# Substitutions in a minibinder against a Streptomyces ATP-binding protein

The target is an ATP-binding protein from Streptomyces, or possibly one domain of it.

Target sequence: MPDGDRRFVPQDAAEARARVAEALEVAATGAGGPPSPTAVGDALLVTSELVTNALRHGGGLTGFGVALGPGAVTITVADASGELPRLADGRGTGRVSGPAEGGFGWPLVRLLAQEIRLSLLPEGGKTIEVRLPLH

Starting binder sequence: DELTVRFRREPFLAFEKATGRSPDEVVEIFVAVAEAAQKGDLKGVQKAFPDLSESYIEAVLRALQ

Here is the predicted structure of the unmutated complex.
């Protein structure tokens, strides 16, 4: 059975956001200065979207990571499903999302991210990495 | 073999705008082209997406680099 690395997998979106917030506080002491308030908000929003997708549509969250780089933060989410991410669909549950349809999801993440990497395993399971600017 | 698909913001948005397709469908197309390129056989892409021209498939290949 896998061991210690599983202890870093958050149980829900709130715990995942807390880990991202902690990483961004560390980034604030770095050479580039603190992340902008917009960058912090975007990172937390993307984190919530990715984790919720894994829990609701991906068969559970199997991996999570936050990595800091020059001027950027990368959020990584792994789940057990080989299916492409099914991000927010406003028709069934998000009727209050307005005319943009679906609220959060690929429509939102693709606008905020500099790069998204999707890794699919032949046996199932996937990893999504989203790189976001800090400034 | 693992398949890794790279979505850079500007090429993704440009393809979405040029084709008028939803972001979900753009993701499906990018994944299909990436998988076909990994296997060395792009003909299956047009079978799955018959309205997708060869020039758009080539644009996706460039966007994936």
């Amino acid at each position: 059975m896998p061991d210690g690395d599983r202890r870093f997998v958050p149980q829900d979106a709130a715990e995942a956001r807390a880990r991202v917030a902690e990483a961004l506080e560390v980034a604030a002491t770095g050479a580039g200065g603190p992340p902008s308030p917009t960058a912090v908000g975007d990172a937390l929003l993307v984190t919530s979207e990715l984790v919720t997708n894994a829990l609701r549509h991906g068969g559970g969250l199997t991996g999570f990571g936050v990595a800091l780089g020059p001027g950027a933060v990368t959020i990584t989410v792994a789940d057990a499903s080989g299916e492409l991410p099914r991000l927010a669909d406003g028709r069934g549950t998000g009727r209050v999302s307005g005319p943009a349809e679906g609220g959060f999801g690929w429509p939102l993440v693709r606008l905020l991210a500099q790069e998204i990497r999707l890794s699919l395993l032949p046996e199932g399971g996937k990893t999504i990495e989203v790189r976001l600017p800090l400034h | 073999d693992e398949l890794t698909v790279r979505f850079r913001r500007e090429p993704f948005l440009a393809f979405e705008k040029a084709t008028g397709r939803s972001p979900d469908e753009v993701v499906e197309i990018f994944v299909a082209v990436a998988e076909a390129a990994q296997k060395g056989d792009l003909k299956g892409v047009q079978k799955a997406f018959p309205d997708l021209s060869e020039s758009y498939i080539e644009a996706v290949l460039r966007a994936l680099q």

All structures and binding effects described here are computed rather than measured.

## The binder's strand and the helices beside it

The first round makes R9H/L13Q in the binder's first helix. Arg9 hydrogen-bonds to the backbone of target Leu111, lies against Ala113 and Gln114, and shares a backbone hydrogen bond with Gln114. Binder Leu13 rests on target Arg110 and Leu111. For this variant, predicted affinity falls steeply relative to the starting design.

His9 bonds to the backbone of target Arg110 and touches Leu111, Gln13 finds no lasting partner, and the second helix loses its packing against target Trp106 and Pro107. The binder seems to settle differently, though either substitution could be responsible. The starting sequence remains the working design, the best so far and the basis for the next round.

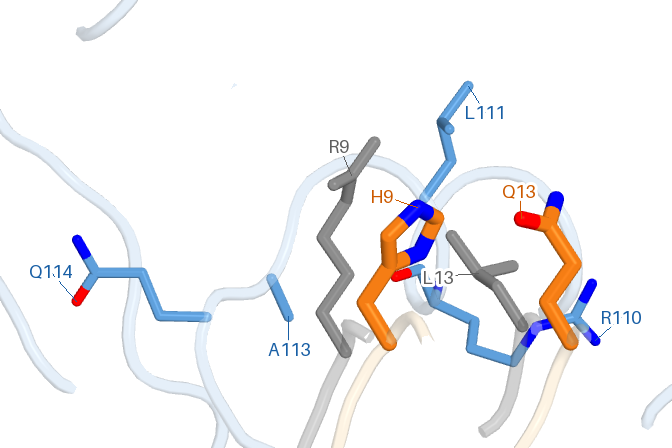
R9H/L13Q, with old side chains in gray, new ones in orange, and target Arg110, Leu111, Ala113 and Gln114 in blue. Here and below, any dashes link polar atoms that lie close in one sampled model; only those that persist from model to model count as bonds in the text.

Round 2 tries L3K/D24S. Leu3, in the binder's strand, meets target Leu120 through both a backbone hydrogen bond and packing, while Asp24, in the second helix, grazes target Trp106. Against the working design, L3K/D24S likely loses heavily on binding. The variant cannot be placed reliably on the target. A charge beside nonpolar Leu120 may be unfavorable, but its effect cannot be separated from the serine's.

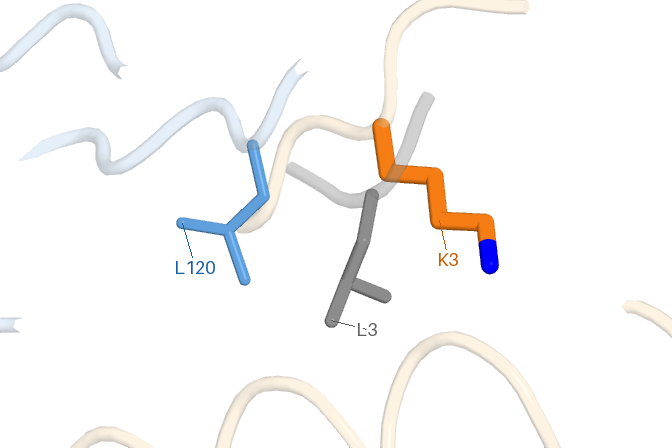
L3K beside target Leu120.

Round 3 combines L3V/F7L/F12W. Binder Leu3 lies on target Leu120, and binder Phe12 on target Arg110. Between them, Phe7 contacts target Ile116 and Leu118 and pairs with the Ile116 backbone. The variant probably binds about as well as the working design, which is retained.

Val3 keeps the backbone bond without the packing. Leu7 preserves the phenylalanine's contacts and adds target Trp106, while Trp12 reaches target Trp106, Arg110 and Ile116. Binder Pro23, however, leaves Trp106 and Pro107. These hydrophobic exchanges appear to redistribute packing without a net gain.

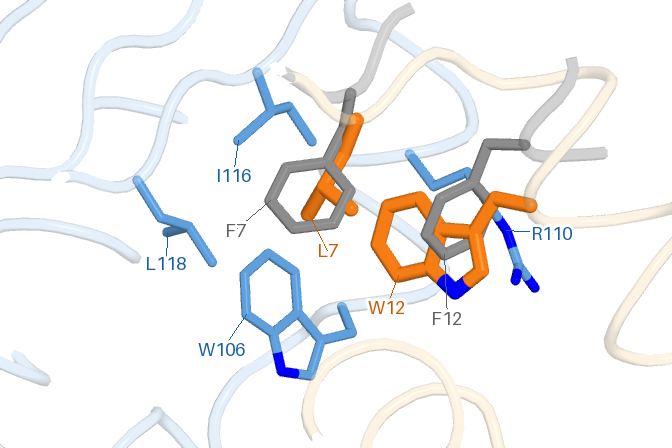
F7L and F12W among target Trp106, Arg110, Ile116 and Leu118.

Round 4 makes R8P at the end of the binder's strand, where Arg8 leans on target Glu115. Predicted affinity rises, and the variant becomes the working design. Pro8 only brushes target Gln114 and Glu115, so added contact does not explain the gain. Proline restricts backbone rotation and may hold the junction of strand and helix in a shape suited to binding.

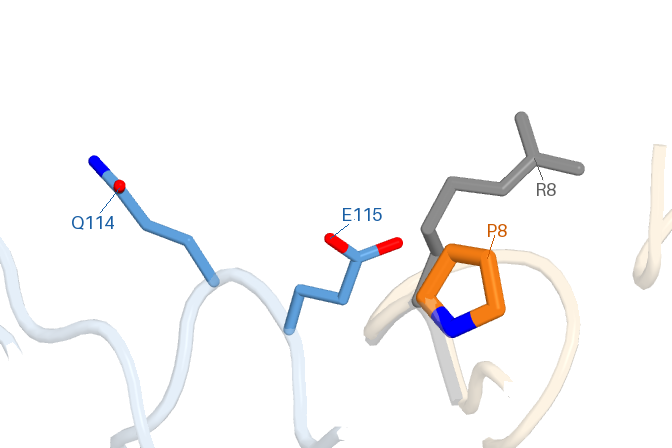
R8P near target Gln114 and Glu115.

## The hydrophobic patch at target Ile116 and Leu118

Round 5 tests F7H alone, replacing the binder ring that sits on target Ile116 and Leu118. Against the working design, F7H likely loses on binding by a wide margin. No dependable bound arrangement emerges. Histidine is aromatic but much more polar, and these aliphatic neighbors presumably offer its nitrogens no partners.

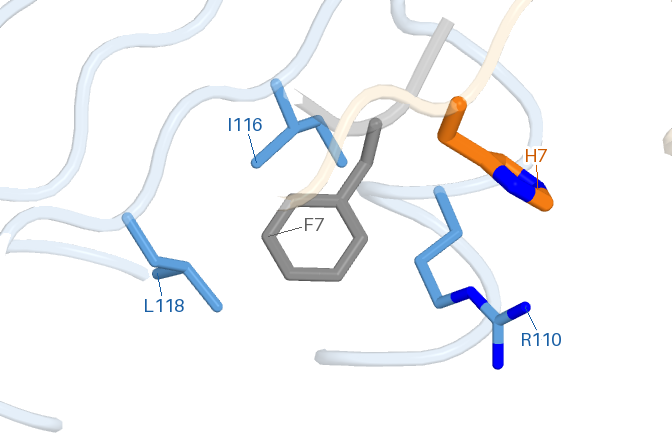
F7H with target Arg110, Ile116 and Leu118.

Round 6 puts a larger ring on the same patch with F7W. This variant probably binds far worse than the working design. Its position on the target is uncertain, so no new contacts can be assigned. Since tryptophan is largely hydrophobic, its bulk or shape is the more plausible difficulty.

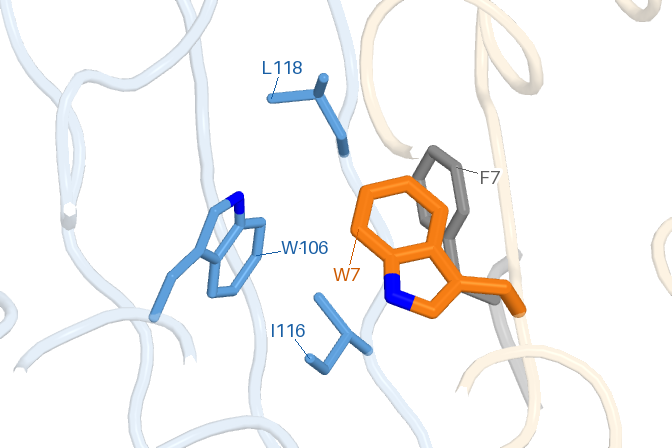
F7W with target Trp106, Ile116 and Leu118.

Round 7, F7A, reduces the side chain facing target Ile116 and Leu118 to a methyl group. Computed affinity drops sharply relative to the working design, and again no binding mode is well defined. Alanine could still form the backbone bond, which suggests that side-chain packing is needed too. Together with the leucine tolerated in round 3, these results point to a nonpolar residue of intermediate size. Phe7 stays.

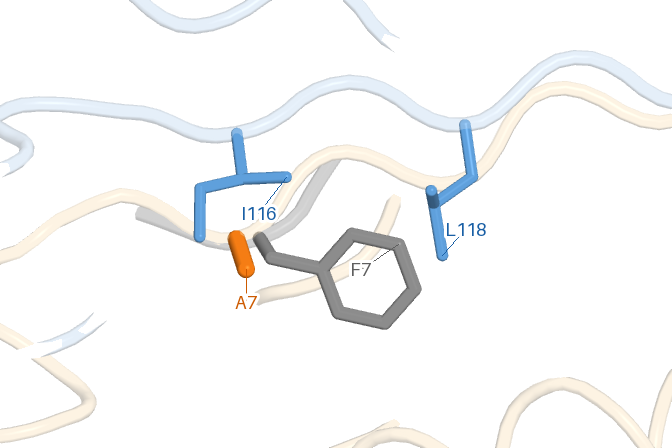
F7A opposite target Ile116 and Leu118.

## The strand's ends and the helical contacts

Round 8 introduces L3Y/P23Q. In the working design, Leu3 pairs with the backbone of target Leu120, and binder Pro23 lies against target Arg110. The pair likely loses badly on binding. The complex is too uncertain to inspect. Tyrosine may fit the strand poorly, or the second helix may miss proline's rigidity.

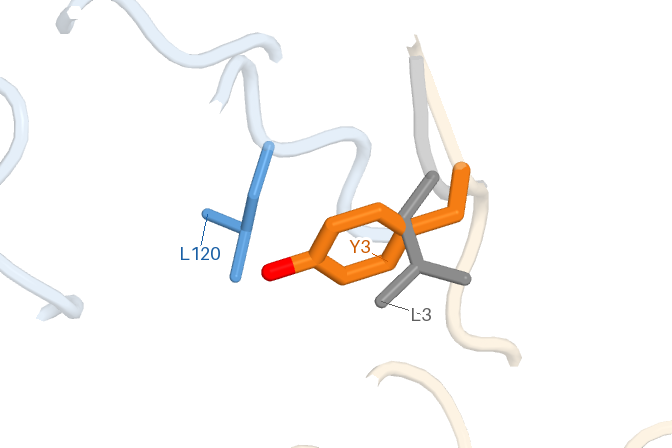
L3Y beside target Leu120.

Round 9 makes E2M/F7P/R9F. Binder Glu2 touches target Ser119 and Leu121, Phe7 covers target Ile116 and Leu118, and Arg9 engages target Leu111, Ala113 and Gln114. The variant probably binds far worse than the working design, and it has no trustworthy placement. Proline lacks the amide hydrogen used in strand pairing, and phenylalanine cannot reproduce arginine's side-chain hydrogen bond, so several causes are plausible.

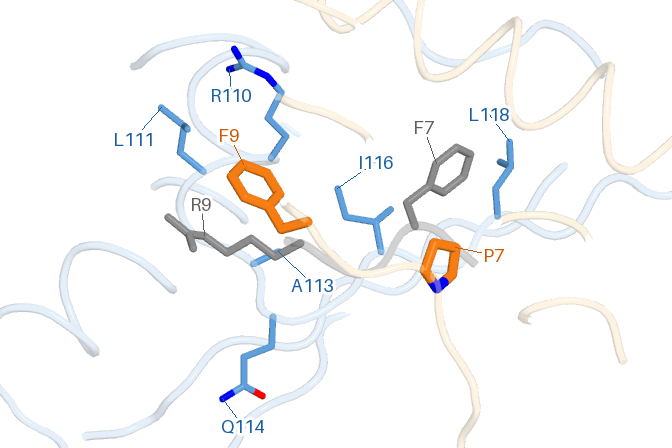
R9F and F7P, overlaid on the earlier design's pose, with target Arg110, Leu111, Ala113, Gln114, Ile116 and Leu118.

Round 10 tries D1S/D24E. Binder Asp1 makes only glancing contact with target Pro122, as binder Asp24 does with target Leu87. For this variant, modelled affinity rises relative to the working design, and both substitutions are carried forward.

Ser1 merely skims target Leu120 and Pro122. Glu24 settles against target Trp106 and Pro107, and binder Pro23 regains contact with Trp106. Glutamate's extra methylene may help it reach these rings, although neither substitution is tested alone.

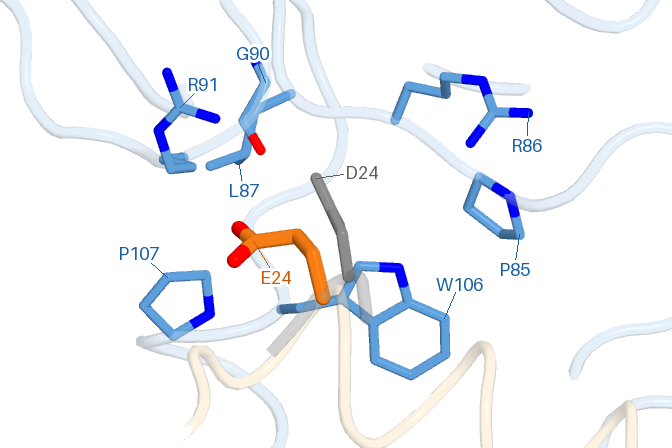
D24E with surrounding target residues, including Arg86, Leu87, Trp106 and Pro107.

Round 11 makes P8R/R9H/F12H. Binder Pro8 lightly touches target Gln114 and Glu115, Arg9 holds target Leu111, Ala113 and Gln114, and Phe12 rests on target Arg110. Against the working design, the combination likely loses heavily on binding. No reliable complex is obtained. It reverses the favorable R8P and repeats the histidine of round 1, and a more polar ring at position 12 may add to the cost.

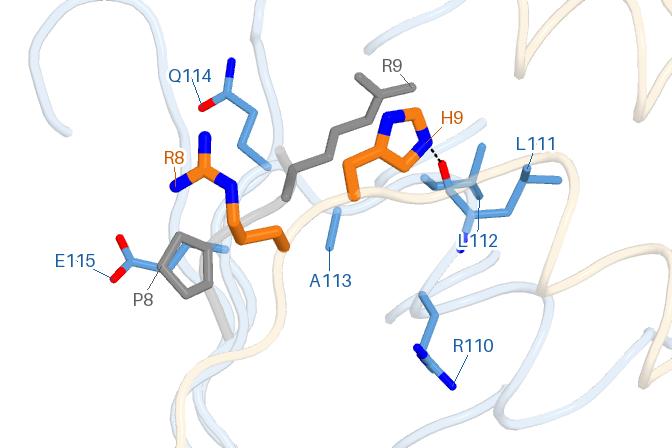
R9H and P8R along the target segment from Arg110 to Glu115.

Round 12 replaces two binder glutamates with E2P/E28R. Glu2 hydrogen-bonds to target Ser119 and lies against it and Leu121, while Glu28 now forms a salt bridge with target Arg86. The variant probably binds much worse than the working design. Pro2 retains only the Leu121 contact, and Arg28 touches target Leu84 with no salt bridge. The lost hydrogen bond, the charge reversal near Arg86, or both could account for this.

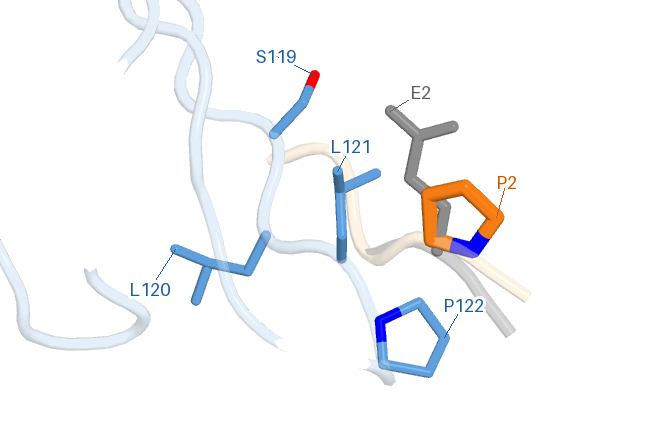
E2P beside target Ser119, Leu120, Leu121 and Pro122.

Round 13 isolates L13E, at a binder leucine that presses against target Arg110. Predicted affinity falls far below that of the working design. Despite its opposite charge, Glu13 forms no salt bridge and scarcely reaches the arginine. Binder Arg9 also loses its packing with target Ala113 and Gln114, as does Pro23 with target Trp106. Consistent with the glutamine in round 1, this position seems to need nonpolar surface against the hydrocarbon portion of Arg110.

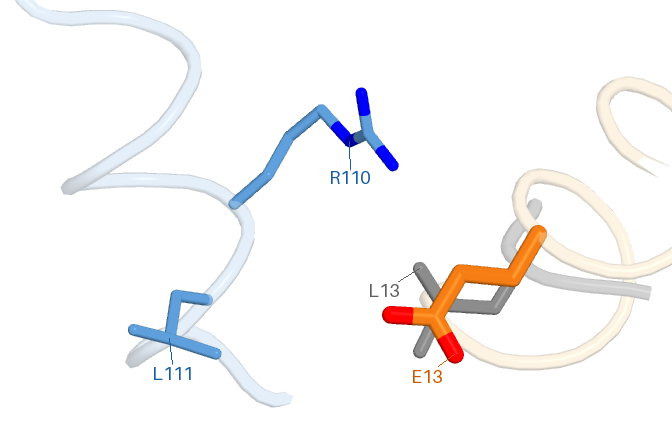
L13E near target Arg110 and Leu111.

## Positions outside the contact surface

Round 14 makes R21K/Y56E/L64Q. Arg21 lies in a binder loop and Tyr56 and Leu64 in its fourth helix, none in sustained contact with the target. Against the working design, this set likely wins on binding, and all three substitutions are adopted. The new residues have no stable target partners either, so the contacts leave the gain unexplained. An indirect effect on the binder's fold or charge is possible.

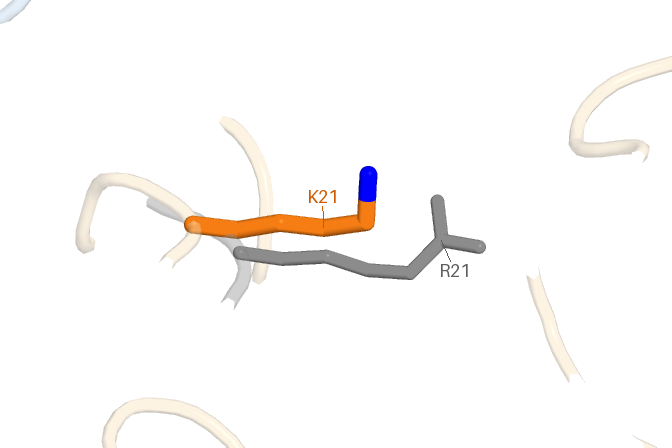
R21K, with no target residue near enough to be drawn.

## The surface around target Trp106 and Arg110

Round 15 tests P23W, where binder Pro23 meets target Trp106, Pro107 and Arg110. The variant probably binds about as well as the working design, so proline stays. Trp23 keeps the same partners, while binder Arg9 adds contact with target Leu111 and Phe12 with target Trp106. There appears to be room for a large ring, but no benefit from it.

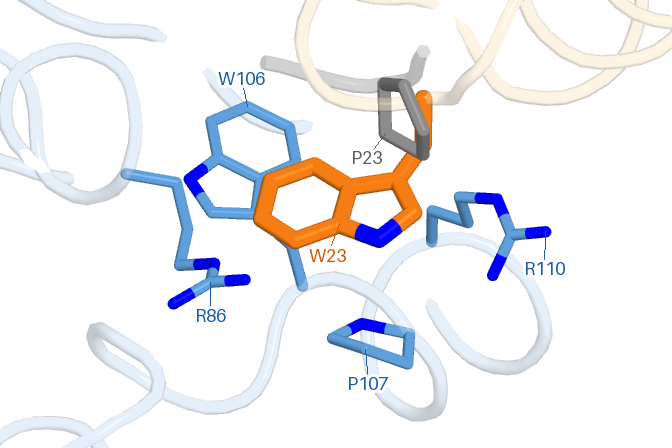
P23W with target Arg86, Trp106, Pro107 and Arg110.

Round 16 combines R6K/E16Q/P23A. Binder Arg6 forms a salt bridge with target Glu115 and lies against the like-charged Arg117. Binder Glu16 bridges to target Arg110, and Pro23 touches target Trp106, Pro107 and Arg110. For this variant, expected affinity falls sharply relative to the working design.

Both salt bridges disappear, Lys6 remains beside Arg117, and Ala23 keeps only Pro107. Binder Arg9 also leaves target Ala113 and Gln114 for the positively charged Arg110. Poorer charge pairing and thinner packing may both contribute.

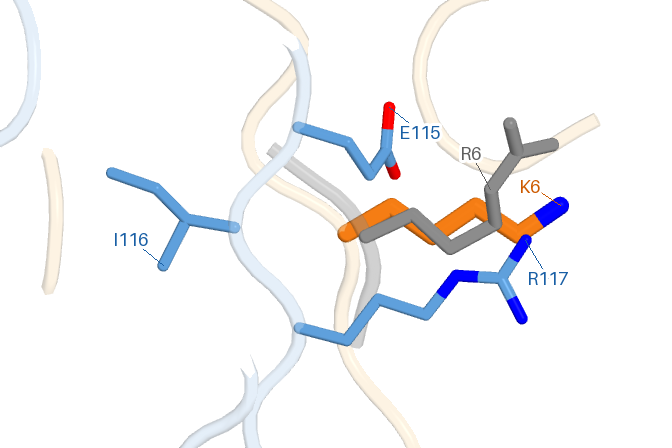
R6K opposite target Glu115, Ile116 and Arg117.

Round 17, E16D, shortens the binder side chain that forms the salt bridge with target Arg110. Against the working design, E16D likely loses on binding. Asp16 keeps the bridge and lies against the arginine, but nearby contacts shift: binder Arg9 loses target Ala113, and Pro23 exchanges target Pro107 for Leu87. Maintaining the bridge with a shorter side chain may pull the binder into a less favorable position.

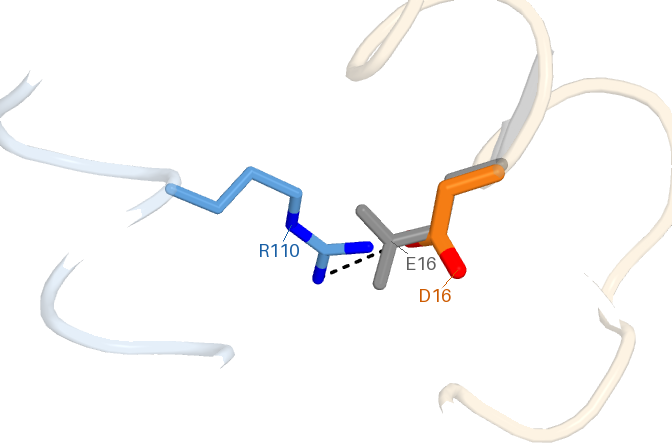
E16D beside target Arg110.

Round 18 makes V5A/R9N/E24W. Binder Val5 pairs with the backbone of target Leu118, Arg9 engages target Leu111, Ala113 and Gln114, and Glu24 rests on target Pro107. The variant probably binds far worse than the working design.

Ala5 keeps the backbone pairing, and Asn9 holds Gln114 but loses Leu111 and Ala113. Trp24 lies on target Leu84, Arg86 and Leu87, while binder Pro23 parts from target Trp106 and Pro107. Shorter reach at position 9 and a shifted second helix are plausible causes, though alanine may also weaken the strand.

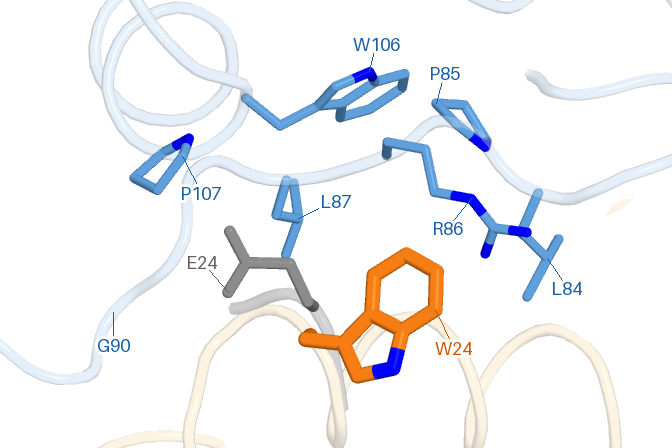
E24W with surrounding target residues, including Leu84, Arg86, Leu87, Trp106 and Pro107.

## The interface as a whole

The best design is that of round 14, carrying D1S/R8P/R21K/D24E/Y56E/L64Q. It is predicted to bind far better than the starting design, and its interface is modelled with confidence.

Final binder sequence: SELTVRFPREPFLAFEKATGKSPEEVVEIFVAVAEAAQKGDLKGVQKAFPDLSESEIEAVLRAQQ

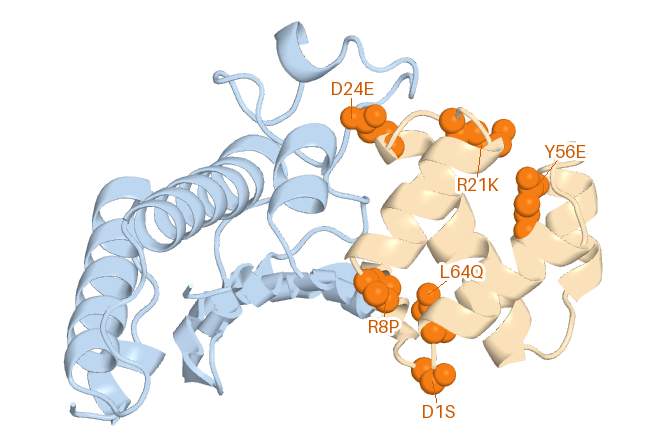
The final complex, with the target in pale blue, the binder in pale orange, and side chains that differ from the start as orange spheres.

The predictions favor a binder strand whose Leu3, Val5 and Phe7 pair with the backbone of target Leu120, Leu118 and Ile116. Along it, binder Glu2 and Thr4 hydrogen-bond to target Ser119, and Arg6 pairs with target Glu115. Position 7 calls for a well-fitted hydrophobic side chain, phenylalanine or perhaps leucine, and position 8 does better with proline than arginine.

In the binder's helices, the predictions favor nonpolar residues at positions 12 and 13 against target Arg110, with glutamate at 16 supplying the salt bridge. Binder Arg9 appears worth keeping for its reach to the backbone of target Leu111, although it is only ever replaced alongside other residues. Binder Pro23, Glu24 and Val27 cover target Trp106 and Pro107, with tryptophan tolerated at 23, and binder Val31 meets target Leu84. Positions outside the interface also merit testing.

The clearest choices to avoid are histidine, tryptophan or alanine at binder position 7, glutamate at 13 and, less severely, aspartate at 16. Combinations that remove the binder's salt bridges are also disfavored. Across these predictions, side-chain length and shape matter alongside charge, and additional contact does not by itself improve a design.